# Designing a nanobody against single-stranded DNA-binding protein

Target, single-stranded DNA-binding protein: MNSVQILGNLARDPEVRFTKTGRAVASFTVAATNTYFDSTTNEQKEQTAFINCVAWGKLGEAAGNLRKGSRCFVEGRLNTRSYETQDGQKRYVTEVVANFVGTSLDTQNTDSFGGGSSNFDNFGSSNDENIPF

Starting nanobody, numbered sequentially along the chain: QVQLQESGGGLVQPGGSLRLSCAASGSDFDIYSMGWYRQAPGKQREQVATIGYLGTTFYADSVKGRFTISRDNAKNTVYLQMNSLKPEDTAVYYCNAYYSDRYGREYTSWGQGTQVTVSS

The two are predicted to dock like this:
Amino acid sequence: MNSVQILGNLARDPEVRFTKTGRAVASFTVAATNTYFDSTTNEQKEQTAFINCVAWGKLGEAAGNLRKGSRCFVEGRLNTRSYETQDGQKRYVTEVVANFVGTSLDTQNTDSFGGGSSNFDNFGSSNDENIPF
Amino acid sequence: QVQLQESGGGLVQPGGSLRLSCAASGSDFDIYSMGWYRQAPGKQREQVATIGYLGTTFYADSVKGRFTISRDNAKNTVYLQMNSLKPEDTAVYYCNAYYSDRYGREYTSWGQGTQVTVSS
Repeated sequence: MNSVQILGNLARDPEVRFTKTGRAVASFTVAATNTYFDSTTNEQKEQTAFINCVAWGKLGEAAGNLRKGSRCFVEGRLNTRSYETQDGQKRYVTEVVANFVGTSLDTQNTDSFGGGSSNFDNFGSSNDENIPF
Repeated sequence: QVQLQESGGGLVQPGGSLRLSCAASGSDFDIYSMGWYRQAPGKQREQVATIGYLGTTFYADSVKGRFTISRDNAKNTVYLQMNSLKPEDTAVYYCNAYYSDRYGREYTSWGQGTQVTVSS
């Protein structure tokens, strides 16, 4: 089995490119932060993992509309690929190939950074104009 | 499957402008990624510009700042505005449409091409 679920925030704006046949691909990095208690130092500490993700096709172009700091969920699989640097060194990168990308729900608009007026304190809240089903 | 027909090519002097149009017929234009490609004699076909179904654009480095791709979903048409044309832009320009369905099947359509010639 090869399945990954990541919840976090985008570390930077996504990058969208198109293959020579016209297929979209988006690259983005999810910052997933865990908080834990270190009993040896008696302190609360944080660890952040920066997870490289790619999304293809329609999902990719849609994911490209996210921004730095957007709260997102990614479901997909791990994939490893290689490339050469300018110096000719072979490098390996592991990334999540997304099957699904989701974002936080929100019932109110956010201001310029979402400061203090939202009933949800979620970063990256959406416009409520989409509420009716 | 979508059918594509290019128009707007022709002969133009260096520094001139042309607007290419690609009219699409068939199903569901708004779900396709649309693009312009070109092929000069003796060279391989190269990507010029692409516009995704959400409006995201991409340009080859050789045309950035001079060419603009746009789409009009109401008219099922994609455009390439070509400004500051150079002799090296001389090529047959092809319209392309790309779509991948929910099962991963890929659909690609090409137009017949339109000639652009930039010469004095």

Every structure and binding outcome here is a computed prediction, not a measurement.

## CDR2 and the target helix

What do G52Y and L54Y do together? The nanobody's Gly52 grazes target Phe18 and Glu61. Its Leu54 rests against helix residues Glu61 and Ala62, with a backbone hydrogen bond to Glu61.

Prediction: The variant is predicted to bind worse. It has no reliable pose, so its contacts are unknown. Two aromatic rings may crowd this spot, but neither can be blamed individually.

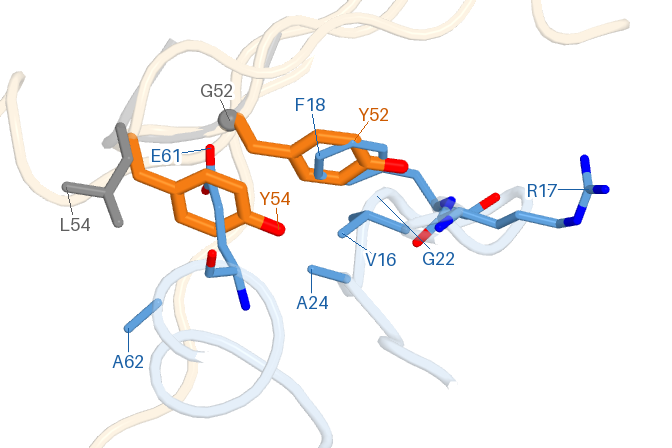
G52Y and L54Y on the earlier pose near target Phe18, Glu61 and Ala62, with old side chains gray, new ones orange and target residues blue. The close-ups each come from a single predicted structure, whose polar contacts are dashed; a bond that most other predictions lack is treated as absent in the text.

How does Y53E fare? Binder Tyr53 lies against target Lys58 and Glu61. It hydrogen-bonds to the Lys58 backbone and, through its own backbone, to Glu61.

Prediction: Computed binding goes up, and this becomes the best design so far. Glu53 keeps the backbone bond and forms a salt bridge with Lys58, which probably explains the gain. Elsewhere, binder Ser33 gains a hydrogen bond to the backbone of target Gly22, while binder Tyr99 loses contact with Lys58.

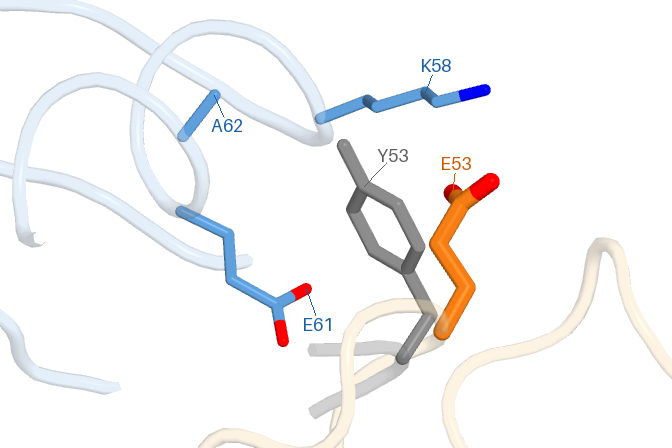
Y53E beside target Lys58, Glu61 and Ala62.

What happens with G52K, which places a long, positive side chain where the binder's glycine skims target Phe18 and Glu61?

Prediction: Predicted binding is greatly reduced, and no dependable pose emerges. Lysine could in principle pair with Glu61, but there may be no room for it, or the loop may need glycine's flexibility.

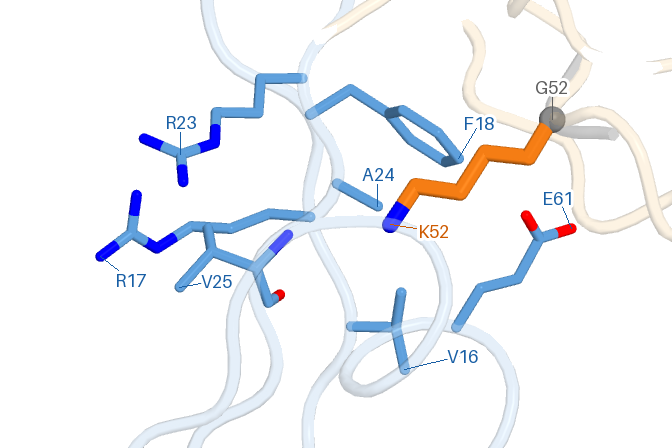
G52K on the earlier pose near target Phe18, Ala24 and Glu61.

## CDR1

What is the effect of D28G? Binder Asp28 has no lasting contact with the target.

Prediction: Predicted binding is essentially unchanged, and the mutation is not kept. Gly28 makes no steady contact either, so this position appears to lie outside the interface.

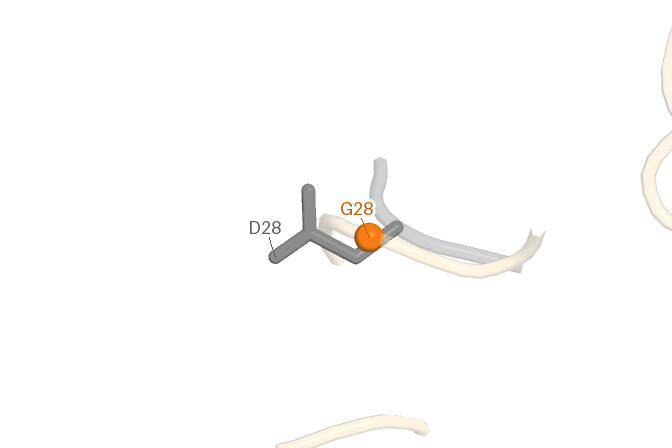
D28G, with no target residue close enough to draw.

## Around target Lys58 and Glu61

How does E53T compare with the best design so far? Binder Glu53 lies against target Lys58, forms a salt bridge with it, and has a backbone hydrogen bond to Glu61.

Prediction: This mutation is predicted to weaken binding, and the pose becomes uncertain. Threonine is short and neutral, so it cannot replace the charge pairing.

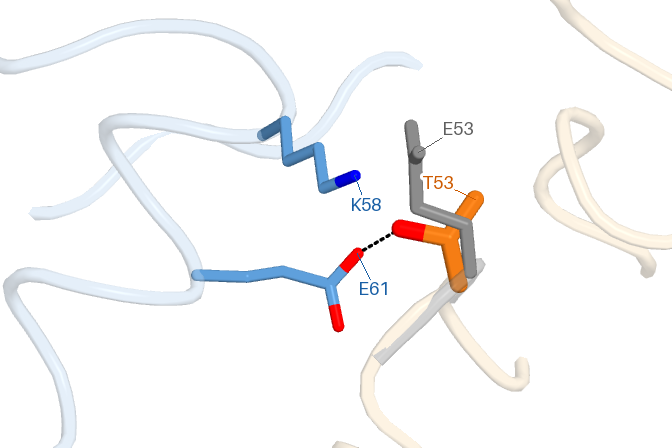
E53T beside target Lys58 and Glu61.

What about E53I, which swaps the same partner of target Lys58 for a hydrophobic residue?

Prediction: The variant is predicted to bind far worse, with no trustworthy pose. Isoleucine also lacks the charge, and its branched hydrocarbon may suit these polar surroundings even less than threonine does.

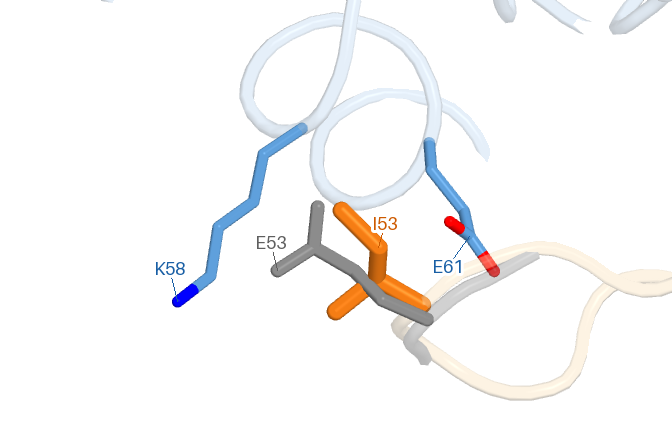
E53I on the earlier pose beside target Lys58 and Glu61.

What follows from combining L54E and F58W? Binder Leu54 now touches target Lys58, Glu61 and Ala62 and keeps its backbone bond to Glu61. Binder Phe58 rests on target Phe18.

Prediction: Computed binding goes down sharply, and the placement is unresolved. The new glutamate might be repelled by Glu61, or tryptophan might be too large beside Phe18. This pair does not separate the two effects.

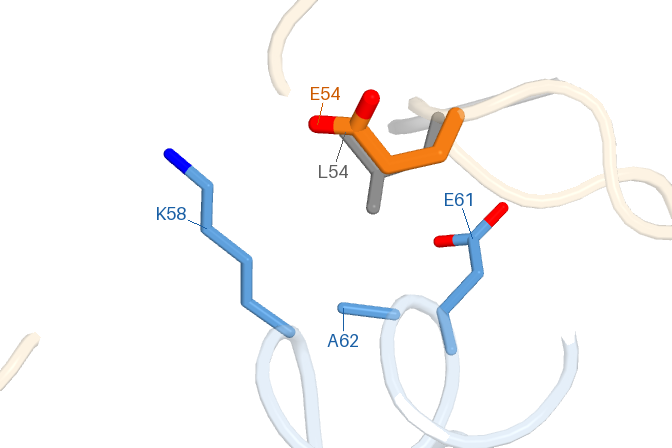
L54E beside target Lys58, Glu61 and Ala62.

## The target's strands and loop

What do G55R and Y98W bring? Binder Gly55 makes a backbone hydrogen bond to target Glu61. In CDR3, Tyr98 covers target Thr21, Gly22 and Arg23.

Prediction: The variant is inferior by the score and lacks a reliable pose. Arginine could distort the CDR2 turn, or tryptophan could fit the target loop poorly.

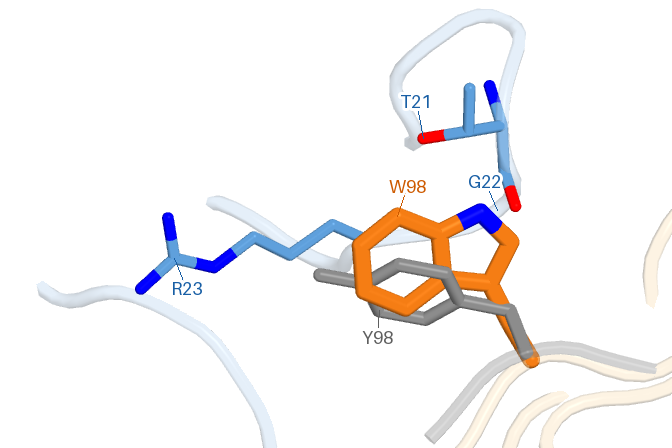
Y98W on the earlier pose near target Thr21, Gly22 and Arg23.

How does the design respond to T56I? Binder Thr56 contacts target Val16, Phe18 and Glu61, and hydrogen-bonds to Glu61 through both backbone and side chain.

Prediction: Predicted binding is reduced, with no settled pose. Isoleucine might seem suited to Val16 and Phe18, but it lacks the hydroxyl that bonds to Glu61, which is the likely cost.

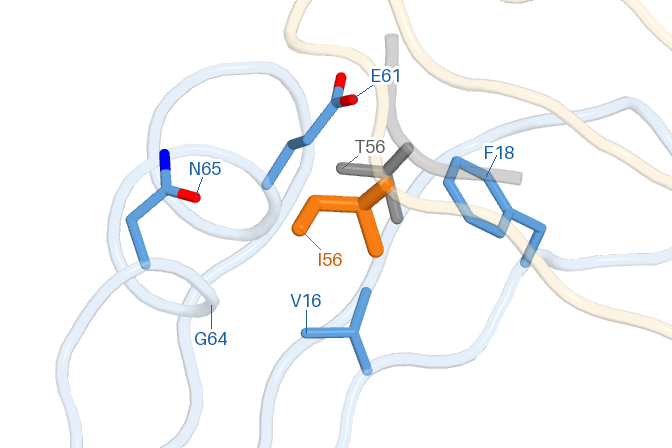
T56I near target Val16, Phe18 and Glu61.

What comes of S33K with G52V? Binder Ser33 hydrogen-bonds to the backbone of target Gly22, while Gly52 lightly brushes Phe18 and Glu61.

Prediction: The pair is predicted to weaken binding greatly, leaving the pose uncertain. Crowding at position 52 would agree with the earlier variants, although the long lysine at 33 could also contribute.

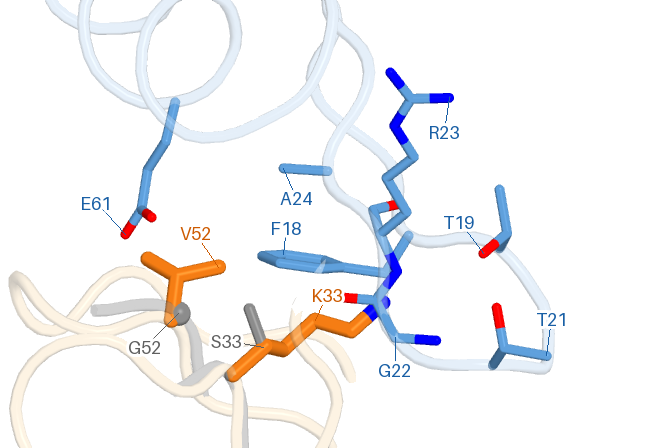
S33K and G52V on the earlier pose near target Phe18, Gly22 and Glu61.

What happens when T50S accompanies T108V? Binder Thr50, in CDR2, sits against target Phe18. Thr108, in CDR3, has no steady contact.

Prediction: Predicted binding is improved, and both mutations join Y53E in the best design so far. Ser50 still touches Phe18, and Val108 now meets target Thr21. Binder Tyr37 moves its hydrogen bond from the backbone of target Lys20 to that of Thr19. Binder Asn96 bonds to the Thr21 backbone, and Tyr98 to Arg23. The Ser33 bond to Gly22 and the Thr56 contact with Phe18 are lost. A smaller residue at 50 and a more hydrophobic one at 108 may reseat the target loop, but neither is tested alone.

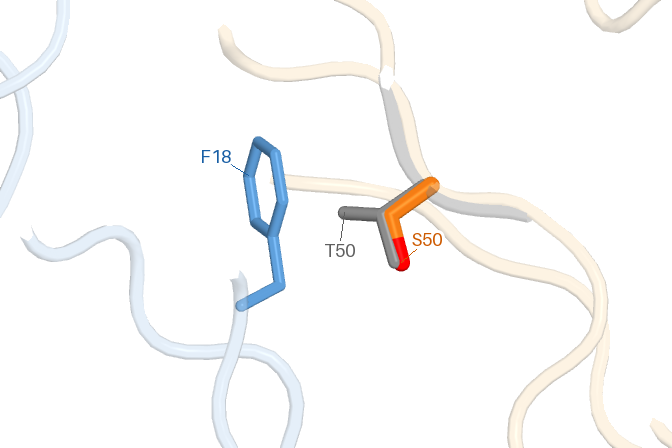
T50S beside target Phe18, with the old binder laid onto the new pose.

## CDR2 and CDR3

How do E53L and Y98G fare? In the current pose, binder Glu53 touches target Lys58 without a clear salt bridge, and sits near the like-charged Glu61 while keeping its backbone bond to it. Tyr98 covers Thr21, Gly22 and Arg23 and hydrogen-bonds to Arg23.

Prediction: This variant is far inferior by the score, and its pose is unreliable. It removes both the charge near Lys58 and the ring over the loop, and either loss could matter.

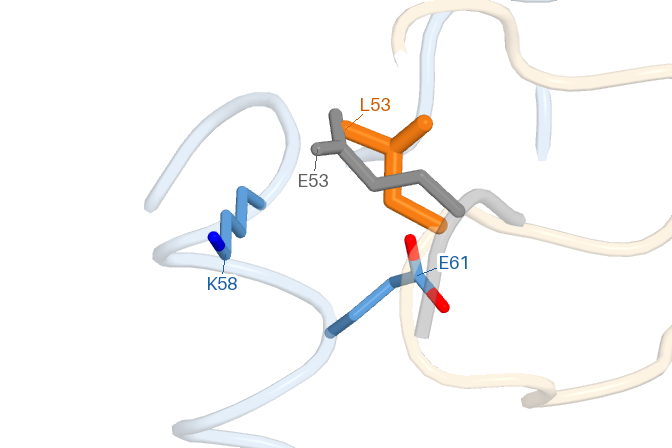
E53L on the earlier pose beside target Lys58 and Glu61.

What does G52L do, putting an uncharged side chain where the binder's glycine just reaches target Phe18 and Glu61?

Prediction: Computed binding goes down steeply, with no dependable pose. Since leucine and lysine are each unfavorable alone, lack of space or a need for glycine's backbone shape is a likelier cause than charge.

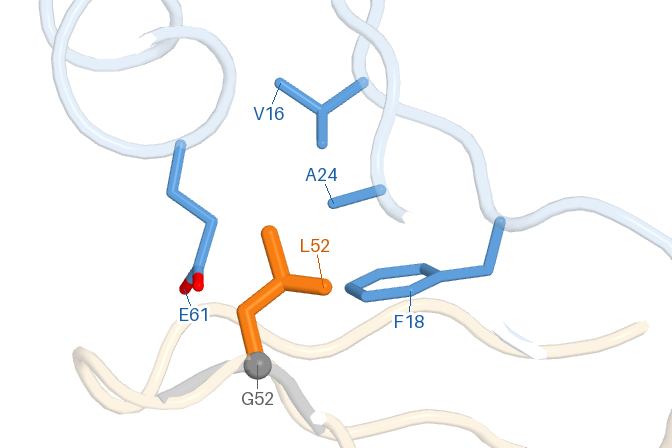
G52L on the earlier pose near target Val16, Phe18, Ala24 and Glu61.

What results from Y99R and S100R? Neither of these CDR3 residues has a steady target contact in the best design so far.

Prediction: The variant is predicted to bind better, and both mutations are carried forward. Arg99 makes no steady contact, and Arg100 lies near target Arg23, a like charge, so their own contacts do not explain the gain. However, binder Glu106 gains a salt bridge with Arg23, and Ser33 now touches Phe18. The benefit may come indirectly from a reshaped CDR3.

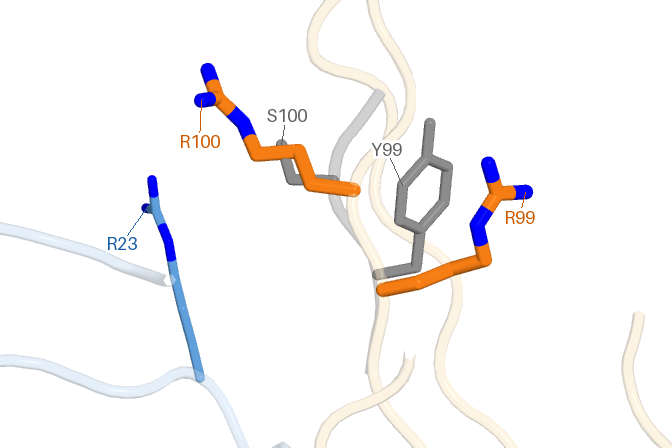
Y99R and S100R, shown with target Arg23.

What is the effect of Y98M with V108T? Binder Tyr98 spans target Thr21, Gly22 and Arg23 and hydrogen-bonds to Arg23, while Val108 touches Thr21.

Prediction: The variant is predicted to bind worse. Met98 touches only Arg23, and Thr108 has no steady contact. Binder Tyr37 loses its side-chain contact with target Lys20 and shifts its hydrogen bond from Thr19 back to the Lys20 backbone. Ser33 trades Phe18 for its earlier bond to Gly22, and Thr56 regains Phe18. Reduced coverage of the target loop probably underlies the decline, though either mutation could be responsible.

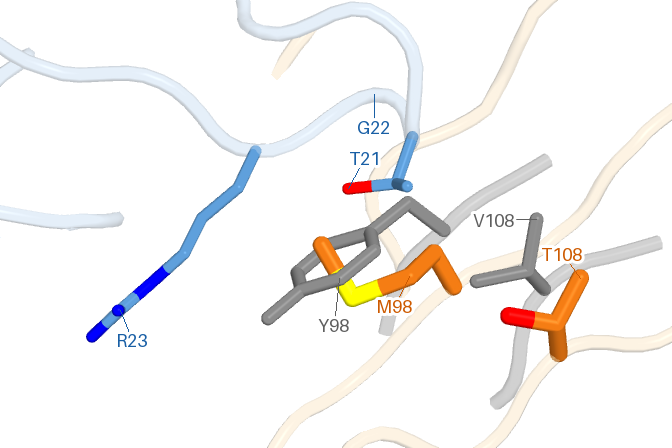
Y98M and V108T near target Thr21, Gly22 and Arg23.

## What this target wants from a binder

The best design overall carries T50S, Y53E, Y99R, S100R and T108V. It is predicted to bind far better than the starting nanobody, and its modelled interface is moderately confident.

Its sequence: QVQLQESGGGLVQPGGSLRLSCAASGSDFDIYSMGWYRQAPGKQREQVASIGELGTTFYADSVKGRFTISRDNAKNTVYLQMNSLKPEDTAVYYCNAYRRDRYGREYVSWGQGTQVTVSS

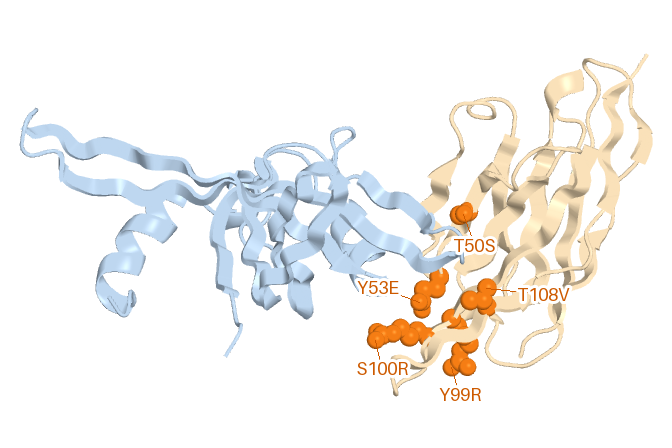
The whole final complex, with the target pale blue, the binder pale orange and changed side chains as orange spheres.

At the target helix, the predictions favor a CDR2 whose backbone at positions 53 to 56 hydrogen-bonds to Glu61. Glutamate is preferred at 53, beside Lys58, although its salt bridge does not persist in the final model. Threonine at 56 supplies a hydroxyl for Glu61. Leu54 and Gly55 are worth retaining, though they are changed only in pairs.

At the strands and loop, binder Ser33, Ser50 and Phe58 surround target Phe18, while Gln47, Tyr37 and Asn96 hydrogen-bond to the target backbone at Phe18, Thr19 and Thr21, respectively. The favored designs keep an aromatic ring with a hydroxyl at 98, a small hydrophobic side chain at 108 against Thr21, and Glu106 paired with Arg23. Arginines at 99 and 100 help as a pair, perhaps indirectly.

Above all, the predictions favor keeping glycine at 52. They also argue against threonine or aliphatic residues at 53, losing the hydroxyl at 56 and, on evidence from paired mutations only, replacing Tyr98.